Swapping side chains on a minibinder for YtxJ

The starting design is a 72-residue helical minibinder that rests mainly its second helix against the target, the bacillithiol system redox-active protein YtxJ from the Bacteroidota/Chlorobiota group. All structures and outcomes here are computed, not measured.

Target: MNWIPLTTETQLSEIKESSVTKPVVIFKHSTRCSISAVAKSRLERAAAPETISFYYLDLIKFRDISNRIAADFNVEHESPQVLLIRNGECVYDESHSGISMDEIVDHSN

Starting binder: SNPAERARYARLYKPVRDKYLPLIEAATTQKEKIALLGKMDDELDAMVIKMGVKDDPEASRIQKDMFAFVMQ

Predicted starting complex, target first:
């Protein structure tokens, strides 16, 4: 699994643009949270499709970016959370124990 | 560890625990309980960021202790 660190607001603009041609997943993760650690492990154990770009957001270091994502995509913040972005919009989000690679792939087609 | 510092973090975290504990106790599914635990941890994370203590290992340790207590 090749995580792209999401560390800047400029990257949010890049995500919106690239999502026109390739779906993007933003994964919000807390390094203090056992539930986040389980969700991350489950995603990493799955076969990541080459047709999706996976971004990792550290919610402790970059809380301001997390707040910007909630506002920009009109999706209530949760932790852990995945957002699937296509054509600059969030088309699917899921949180906590519902996070699975199979569901992400299903919604990306 | 320092009893006064442990007491300080316990007082800091108590309002969040008090908010979520009755909700977790009332939850009827494991999925709902896990979601509530995630929301509780997220509020604790936000609090330690706001208070400037995110890098204090004692804050992390007490947060994990509270999570384990609530899970029982």
């Amino acid at each position: 699994m090749n995580w792209i660190p999401l560390t800047t607001e400029t990257q949010l603009s890049e995500i919106k643009e690239s999502s026109v041609t390739k779906p993007v997943v933003i994964f919000k993760h807390s390094t203090r949270c056992s539930i986040s650690a389980v969700a991350k492990s489950r995603l990493e154990r799955a076969a990541a499709p080459e047709t999706i770009s996976f971004y990792y957001l550290d919610l402790i270091k970059f809380r301001d970016i997390s707040n910007r994502i909630a506002a920009d995509f009109n999706v209530e913040h949760e932790s852990p959370q995945v957002l699937l972005i296509r054509n600059g919009e969030c088309v699917y989000d899921e949180s906590h124990s519902g996070i699975s690679m199979d569901e992400i792939v299903d919604h990306s087609n | 560890s320092n009893p006064a510092e442990r007491a300080r973090y316990a007082r800091l975290y108590k309002p969040v625990r008090d908010k979520y504990l009755p909700l977790i106790e009332a939850a009827t599914t494991q999925k709902e309980k896990i979601a509530l635990l995630g929301k509780m941890d997220d509020e604790l994370d936000a609090m330690v960021i706001k208070m400037g203590v995110k890098d204090d290992p004692e804050a992390s340790r007490i947060q994990k202790d509270m999570f384990a207590f609530v899970m029982q």

That helix meets a mostly loop-built surface, with the following loop and third helix adding contacts. Each candidate carries swaps in the binder and is compared with the reference, the best design so far.

Q: Lys39 forms a salt bridge with target Glu78, and Asp41 rests against target Cys33. What is predicted for Lys39Asn + Asp41Trp?

A: Much weaker engagement, with no reliable placement on the target. Asparagine gives up the charge pairing and tryptophan may be too bulky, but either could be responsible.

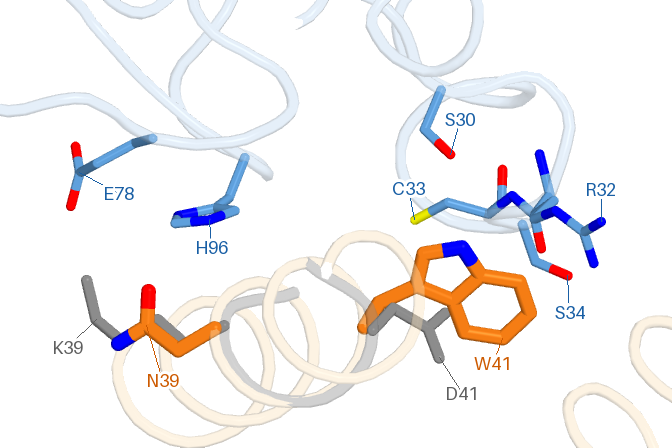
Lys39Asn + Asp41Trp overlaid on the earlier pose near target Cys33 and Glu78, with old side chains gray, new ones orange and target residues blue. The close-ups each come from a single predicted structure, whose polar contacts are dashed; only those that persist from model to model count as bonds in the text.

Q: Ala46 grazes target Arg63, while Phe67 lies against target Ser34 and Ile35. Would I expect to regret ordering Ala46Ile + Phe67Leu?

A: Probably; predicted binding gets worse. Ile46 gains no contact, and Leu67 only brushes Ser34, suggesting that leucine cannot cover what the aromatic ring did.

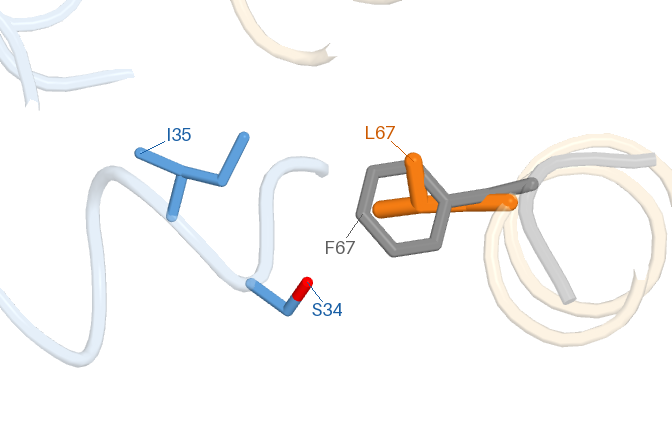
Phe67Leu beside target Ser34 and Ile35.

Q: Asp41 touches target Cys33, and Ile49 nestles against target Ile60 and Arg63. Might Asp41Gln + Ile49Leu be expected to bind more poorly?

A: Yes, far more poorly, and no convincing pose emerges. Both swaps look modest, and there are no contacts to explain the drop.

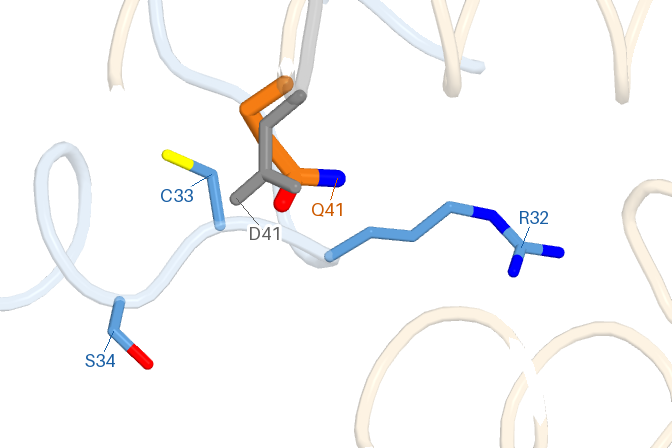
Asp41Gln overlaid on the earlier pose near target Arg32, Cys33 and Ser34.

Q: Asp45 hydrogen-bonds to target Ser30 and touches target Arg32 and Ile60, the latter shared with binder Lys54. Is Asp45Trp + Lys54Leu neutral for predicted binding?

A: No, it's severely detrimental, leaving the pose uncertain. A large ring plausibly suits this polar site badly, though the second swap may contribute.

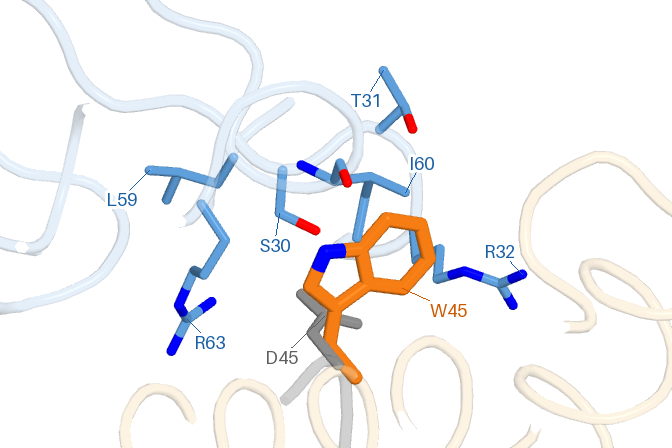
Asp45Trp overlaid on the earlier pose near target Ser30, Arg32 and Ile60.

Q: Asp42 makes a salt bridge to target Arg63, a hydrogen bond to His77 and contact with Ser79; Ala46 skims the same arginine. Does Asp42Asn + Ala46Gly improve modelled binding?

A: No, it's a regression. Asn42 keeps those partners, but the salt bridge becomes a hydrogen bond. Gly46 adds no contact and may loosen the helix.

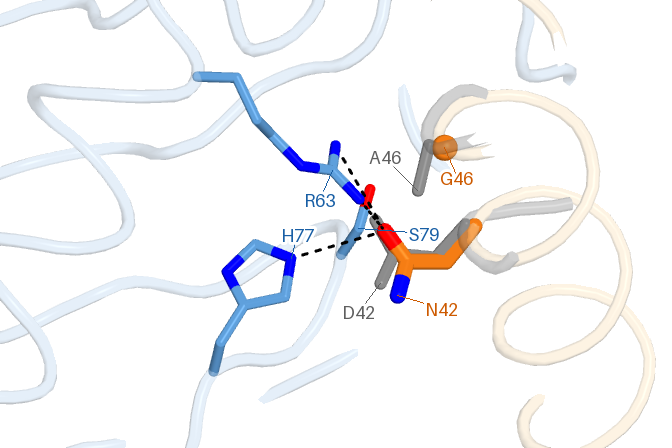
Asp42Asn + Ala46Gly beside target Arg63, His77 and Ser79.

Q: Asp45 sits among target Ser30, Arg32 and Ile60, and binder Ser60 just reaches that arginine. Is Asp45Leu + Ser60Gly a predicted upgrade or downgrade?

A: A large downgrade. Leu45 touches target Leu59 and Ile60 but drops Ser30 and Arg32, while Gly60 still only grazes Arg32. Binder Ile49 and Lys54 also lose target Ile60. Greasy contact seems a poor trade for the aspartate's hydrogen bond.

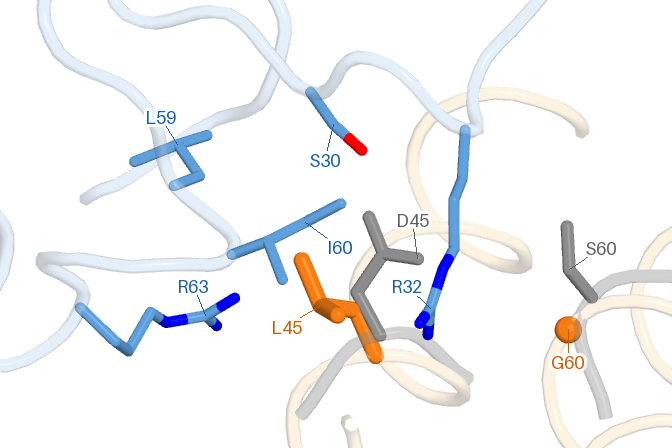
Asp45Leu + Ser60Gly near target Ser30, Arg32, Leu59 and Ile60.

Q: Gly38 lightly touches target Ile35, Ser79 and His96, as Ala46 does target Arg63. What is predicted for Gly38Ala + Ala46Leu?

A: Stronger engagement, and this becomes the reference. Ala38 settles against Ile35 and His96, and Leu46 against Arg63. Both probably fill gaps, with leucine's shape reaching where isoleucine's did not, though the credit cannot be divided.

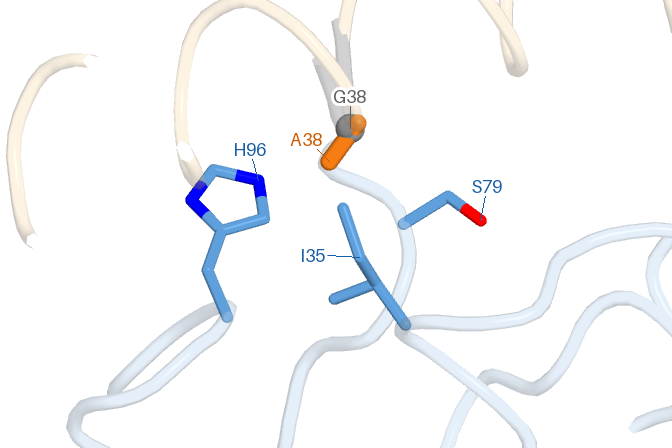
Gly38Ala beside target Ile35, Ser79 and His96.

Q: Asp45 now adds a salt bridge with target Arg32 to its earlier contacts, and Val48 leans on that arginine. Would I expect to regret Asp45Tyr + Val48Tyr?

A: Probably; predicted binding gets much worse, with no trustworthy pose. Two rings may crowd the arginine, and like tryptophan and leucine, tyrosine removes the charge at position 45.

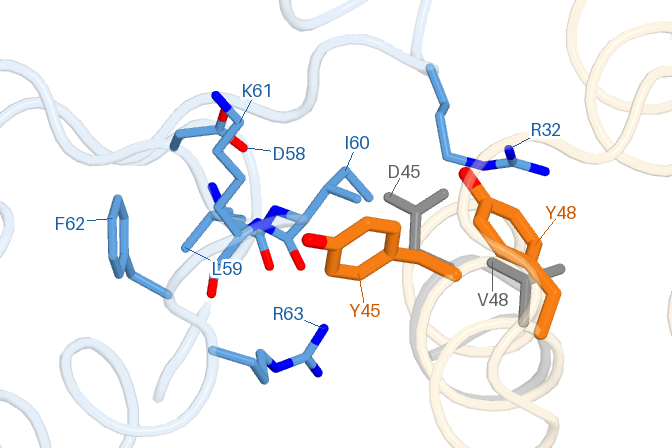
Asp45Tyr + Val48Tyr overlaid on the earlier pose near target Arg32, Ile60 and Arg63.

Q: Binder Tyr13 and Ser60 each make glancing contact with target Arg32. Might Tyr13Phe + Ser60Thr be expected to bind more poorly?

A: No; it should bind better, and it takes over as the reference. Phe13 has no lasting target contact, while Thr60 hydrogen-bonds to Arg32. Threonine's methyl may help orient its hydroxyl, although Phe13 could also help from within the binder.

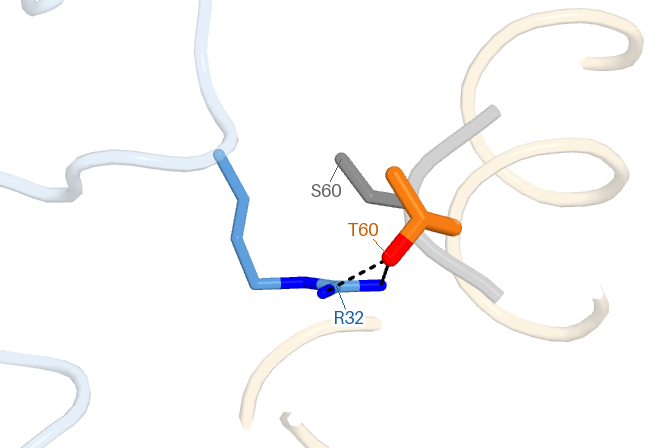
Ser60Thr beside target Arg32.

Q: Ala35 rests on target His96. Lys54 touches target Ile60, and its backbone now hydrogen-bonds to target Arg32. Is Ala35Arg + Lys54Leu neutral in the prediction?

A: No, it's detrimental. Arg35 scarcely meets His96, and Leu54 contacts Arg32 and Ile60 without the hydrogen bond. The binder also loses Lys39's salt bridge and Val48's contact, hinting at a shifted fit.

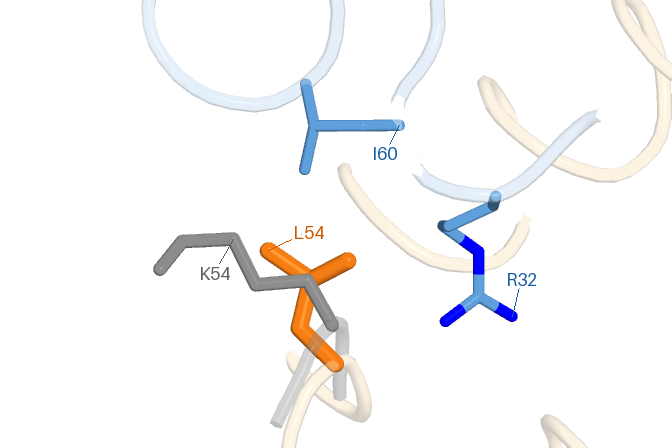
Lys54Leu beside target Arg32 and Ile60.

Q: Thr60 hydrogen-bonds to target Arg32, and Phe67 covers target Ile35. Does Thr60Glu + Phe67Tyr improve modelled binding?

A: No, it's a regression. Glu60 forms a salt bridge with Arg32 and binder Gln63 gains contact there, but Asp45 and Val48 lose theirs. The new acid may compete for the arginine. Tyr67 meanwhile trades target Ile35 for Ser34.

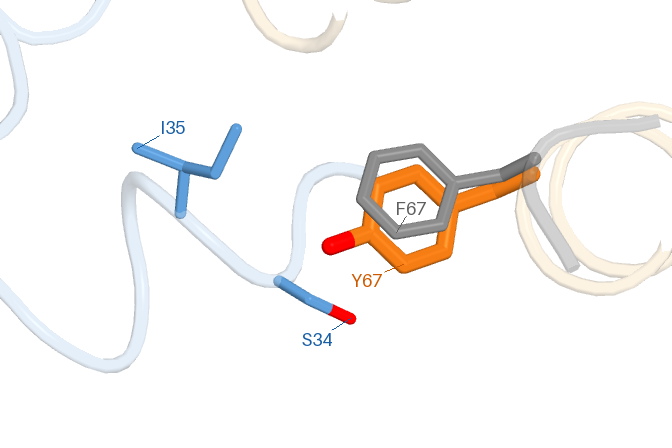
Phe67Tyr beside target Ser34 and Ile35.

Q: Ala38 fits against target Ile35 and His96, while Met47 has no regular target partner. Is Ala38Ser + Met47Leu a predicted upgrade or downgrade?

A: A downgrade. Ser38 keeps His96 but loses Ile35, which probably prefers a nonpolar neighbor. Leu47 stays off the interface.

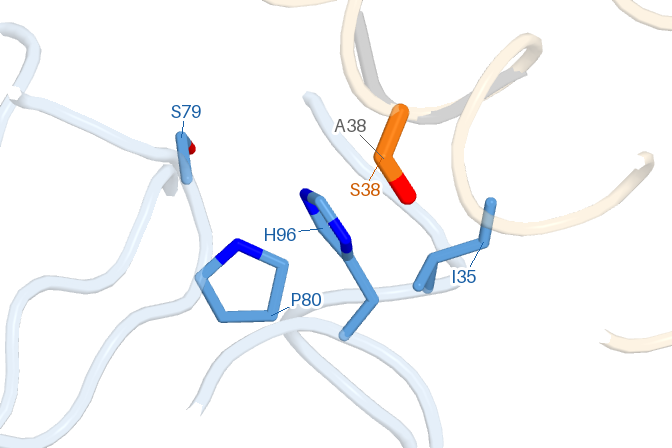
Ala38Ser near target Ile35, Ser79, Pro80 and His96.

Q: Leu12 is away from the interface, while Lys54 engages target Arg32 and Ile60. What is predicted for Leu12Glu + Lys54Leu?

A: Weaker engagement. Glu12 makes no stable contact, and Leu54 keeps only Ile60. Since the lost hydrogen bond came from the backbone, leucine may be changing how the loop sits.

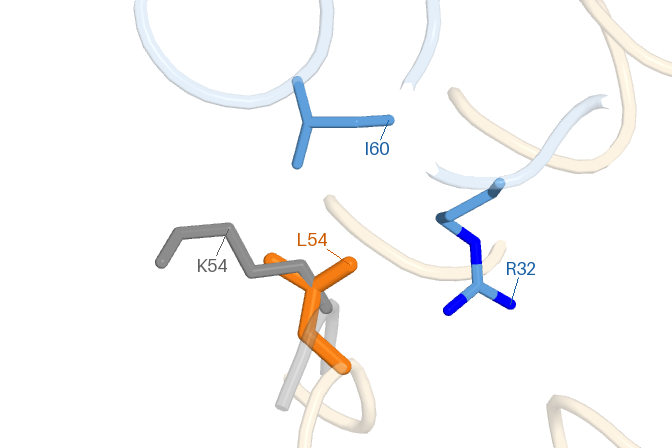
Lys54Leu with target Arg32 and Ile60.

Q: Ala4 has no consistent target contact, and Ala35 touches target His96. Would I expect to regret Ala4Leu + Ala35Arg?

A: Not really; predicted binding is about unchanged, and the reference stays. Leu4 remains off the target and Arg35 only brushes His96. Arginine seems tolerated here, pointing to Lys54Leu as the trouble in their earlier pairing.

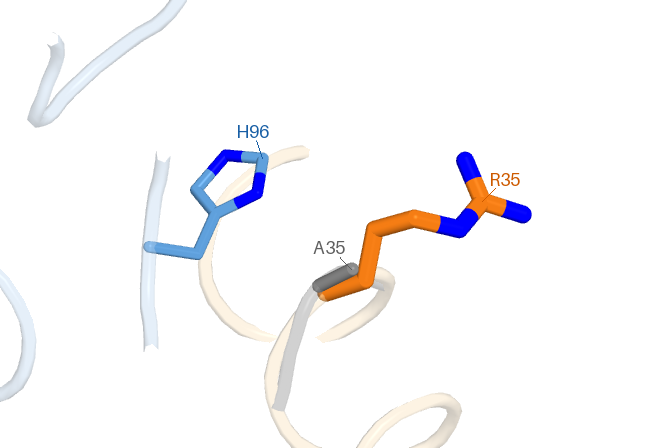
Ala35Arg beside target His96.

Q: Ala4 lies clear of the target, whereas Lys54 meets target Arg32 and Ile60. Might Ala4Leu + Lys54Leu be expected to bind more poorly?

A: Yes, poorer binding is expected. Leu54 again keeps Ile60 and loses the bond to Arg32. Leu4 still makes no contact and was just tolerated, so Lys54Leu is the likely cause.

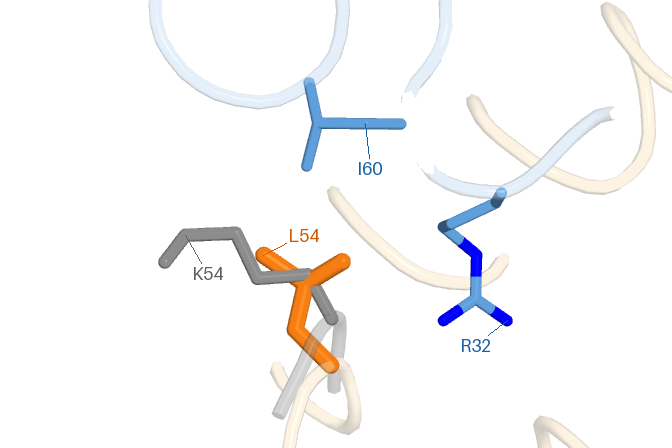
Lys54Leu near target Arg32 and Ile60.

Q: Glu25 has no steady partner on the target, and Lys54 has Arg32 and Ile60. Is Glu25Leu + Lys54Leu neutral for computed binding?

A: No, it's detrimental. Leu25 stays off the interface, and Leu54 touches both target residues without hydrogen-bonding. Packing alone apparently cannot replace that bond.

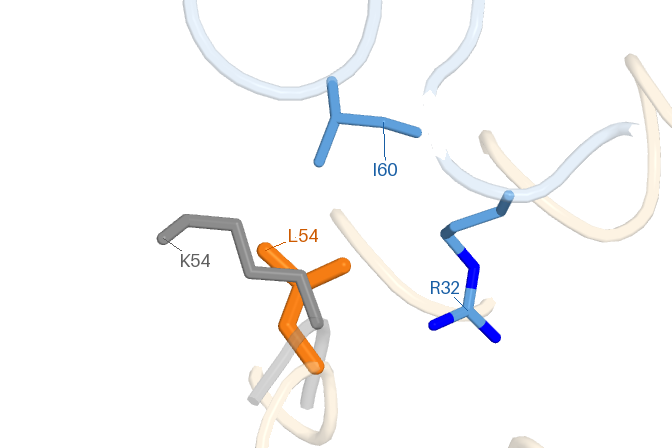
Lys54Leu alongside target Arg32 and Ile60.

Q: Asp42 engages target Arg63, His77 and Ser79, and Phe67 rests on target Ile35. Does Asp42Asn + Phe67Ala improve predicted binding?

A: No, it's a regression. Asn42 again reduces the salt bridge to a hydrogen bond, and Ala67 loses touch with the target. Binder Leu37 picks up Ile35 and Gln63 picks up target Arg32, seemingly too little to offset the missing charge and ring.

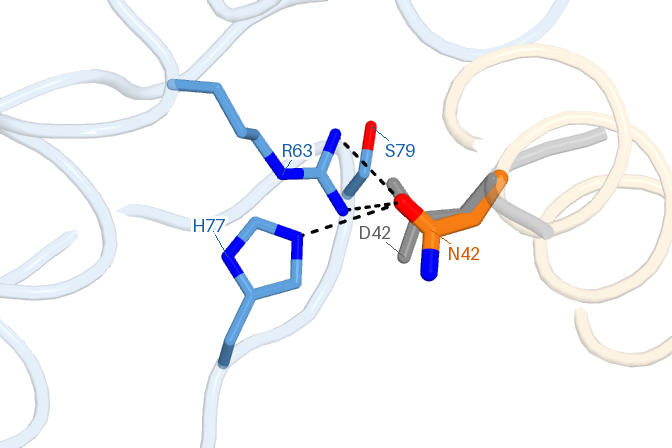
Asp42Asn beside target Arg63, His77 and Ser79.

The best design carries Tyr13Phe + Gly38Ala + Ala46Leu + Ser60Thr. It is predicted to bind far better than the start, with a confidently modelled interface.

Final binder: SNPAERARYARLFKPVRDKYLPLIEAATTQKEKIALLAKMDDELDLMVIKMGVKDDPEATRIQKDMFAFVMQ

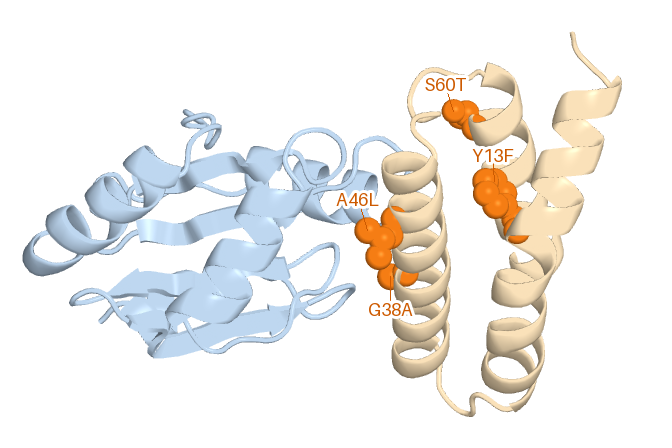
The final complex, with the target pale blue, the binder pale orange and the changed side chains as orange spheres.

So what does YtxJ want? The predictions favor acids at binder positions 42 and 45, paired with target Arg63 and Arg32, and keeping Lys39 opposite target Glu78. Target Arg32 is a hub, also meeting binder Val48 and hydrogen-bonding to Thr60, Gln63 and the backbone of Lys54.

Around these polar contacts, they favor well-fitted nonpolar side chains: binder Ile34, Ala38 and Phe67 on target Ile35, Leu46 on target Arg63, and Ile49 on target Ile60. Positions 4 and 35 appear more forgiving.

They disfavor neutralizing Asp42, putting large uncharged residues at 45, leucine at 54, serine at 38, a competing acid at 60, and replacing Phe67 or Asp41. Every swap came in a pair, so these single-position preferences remain inferences.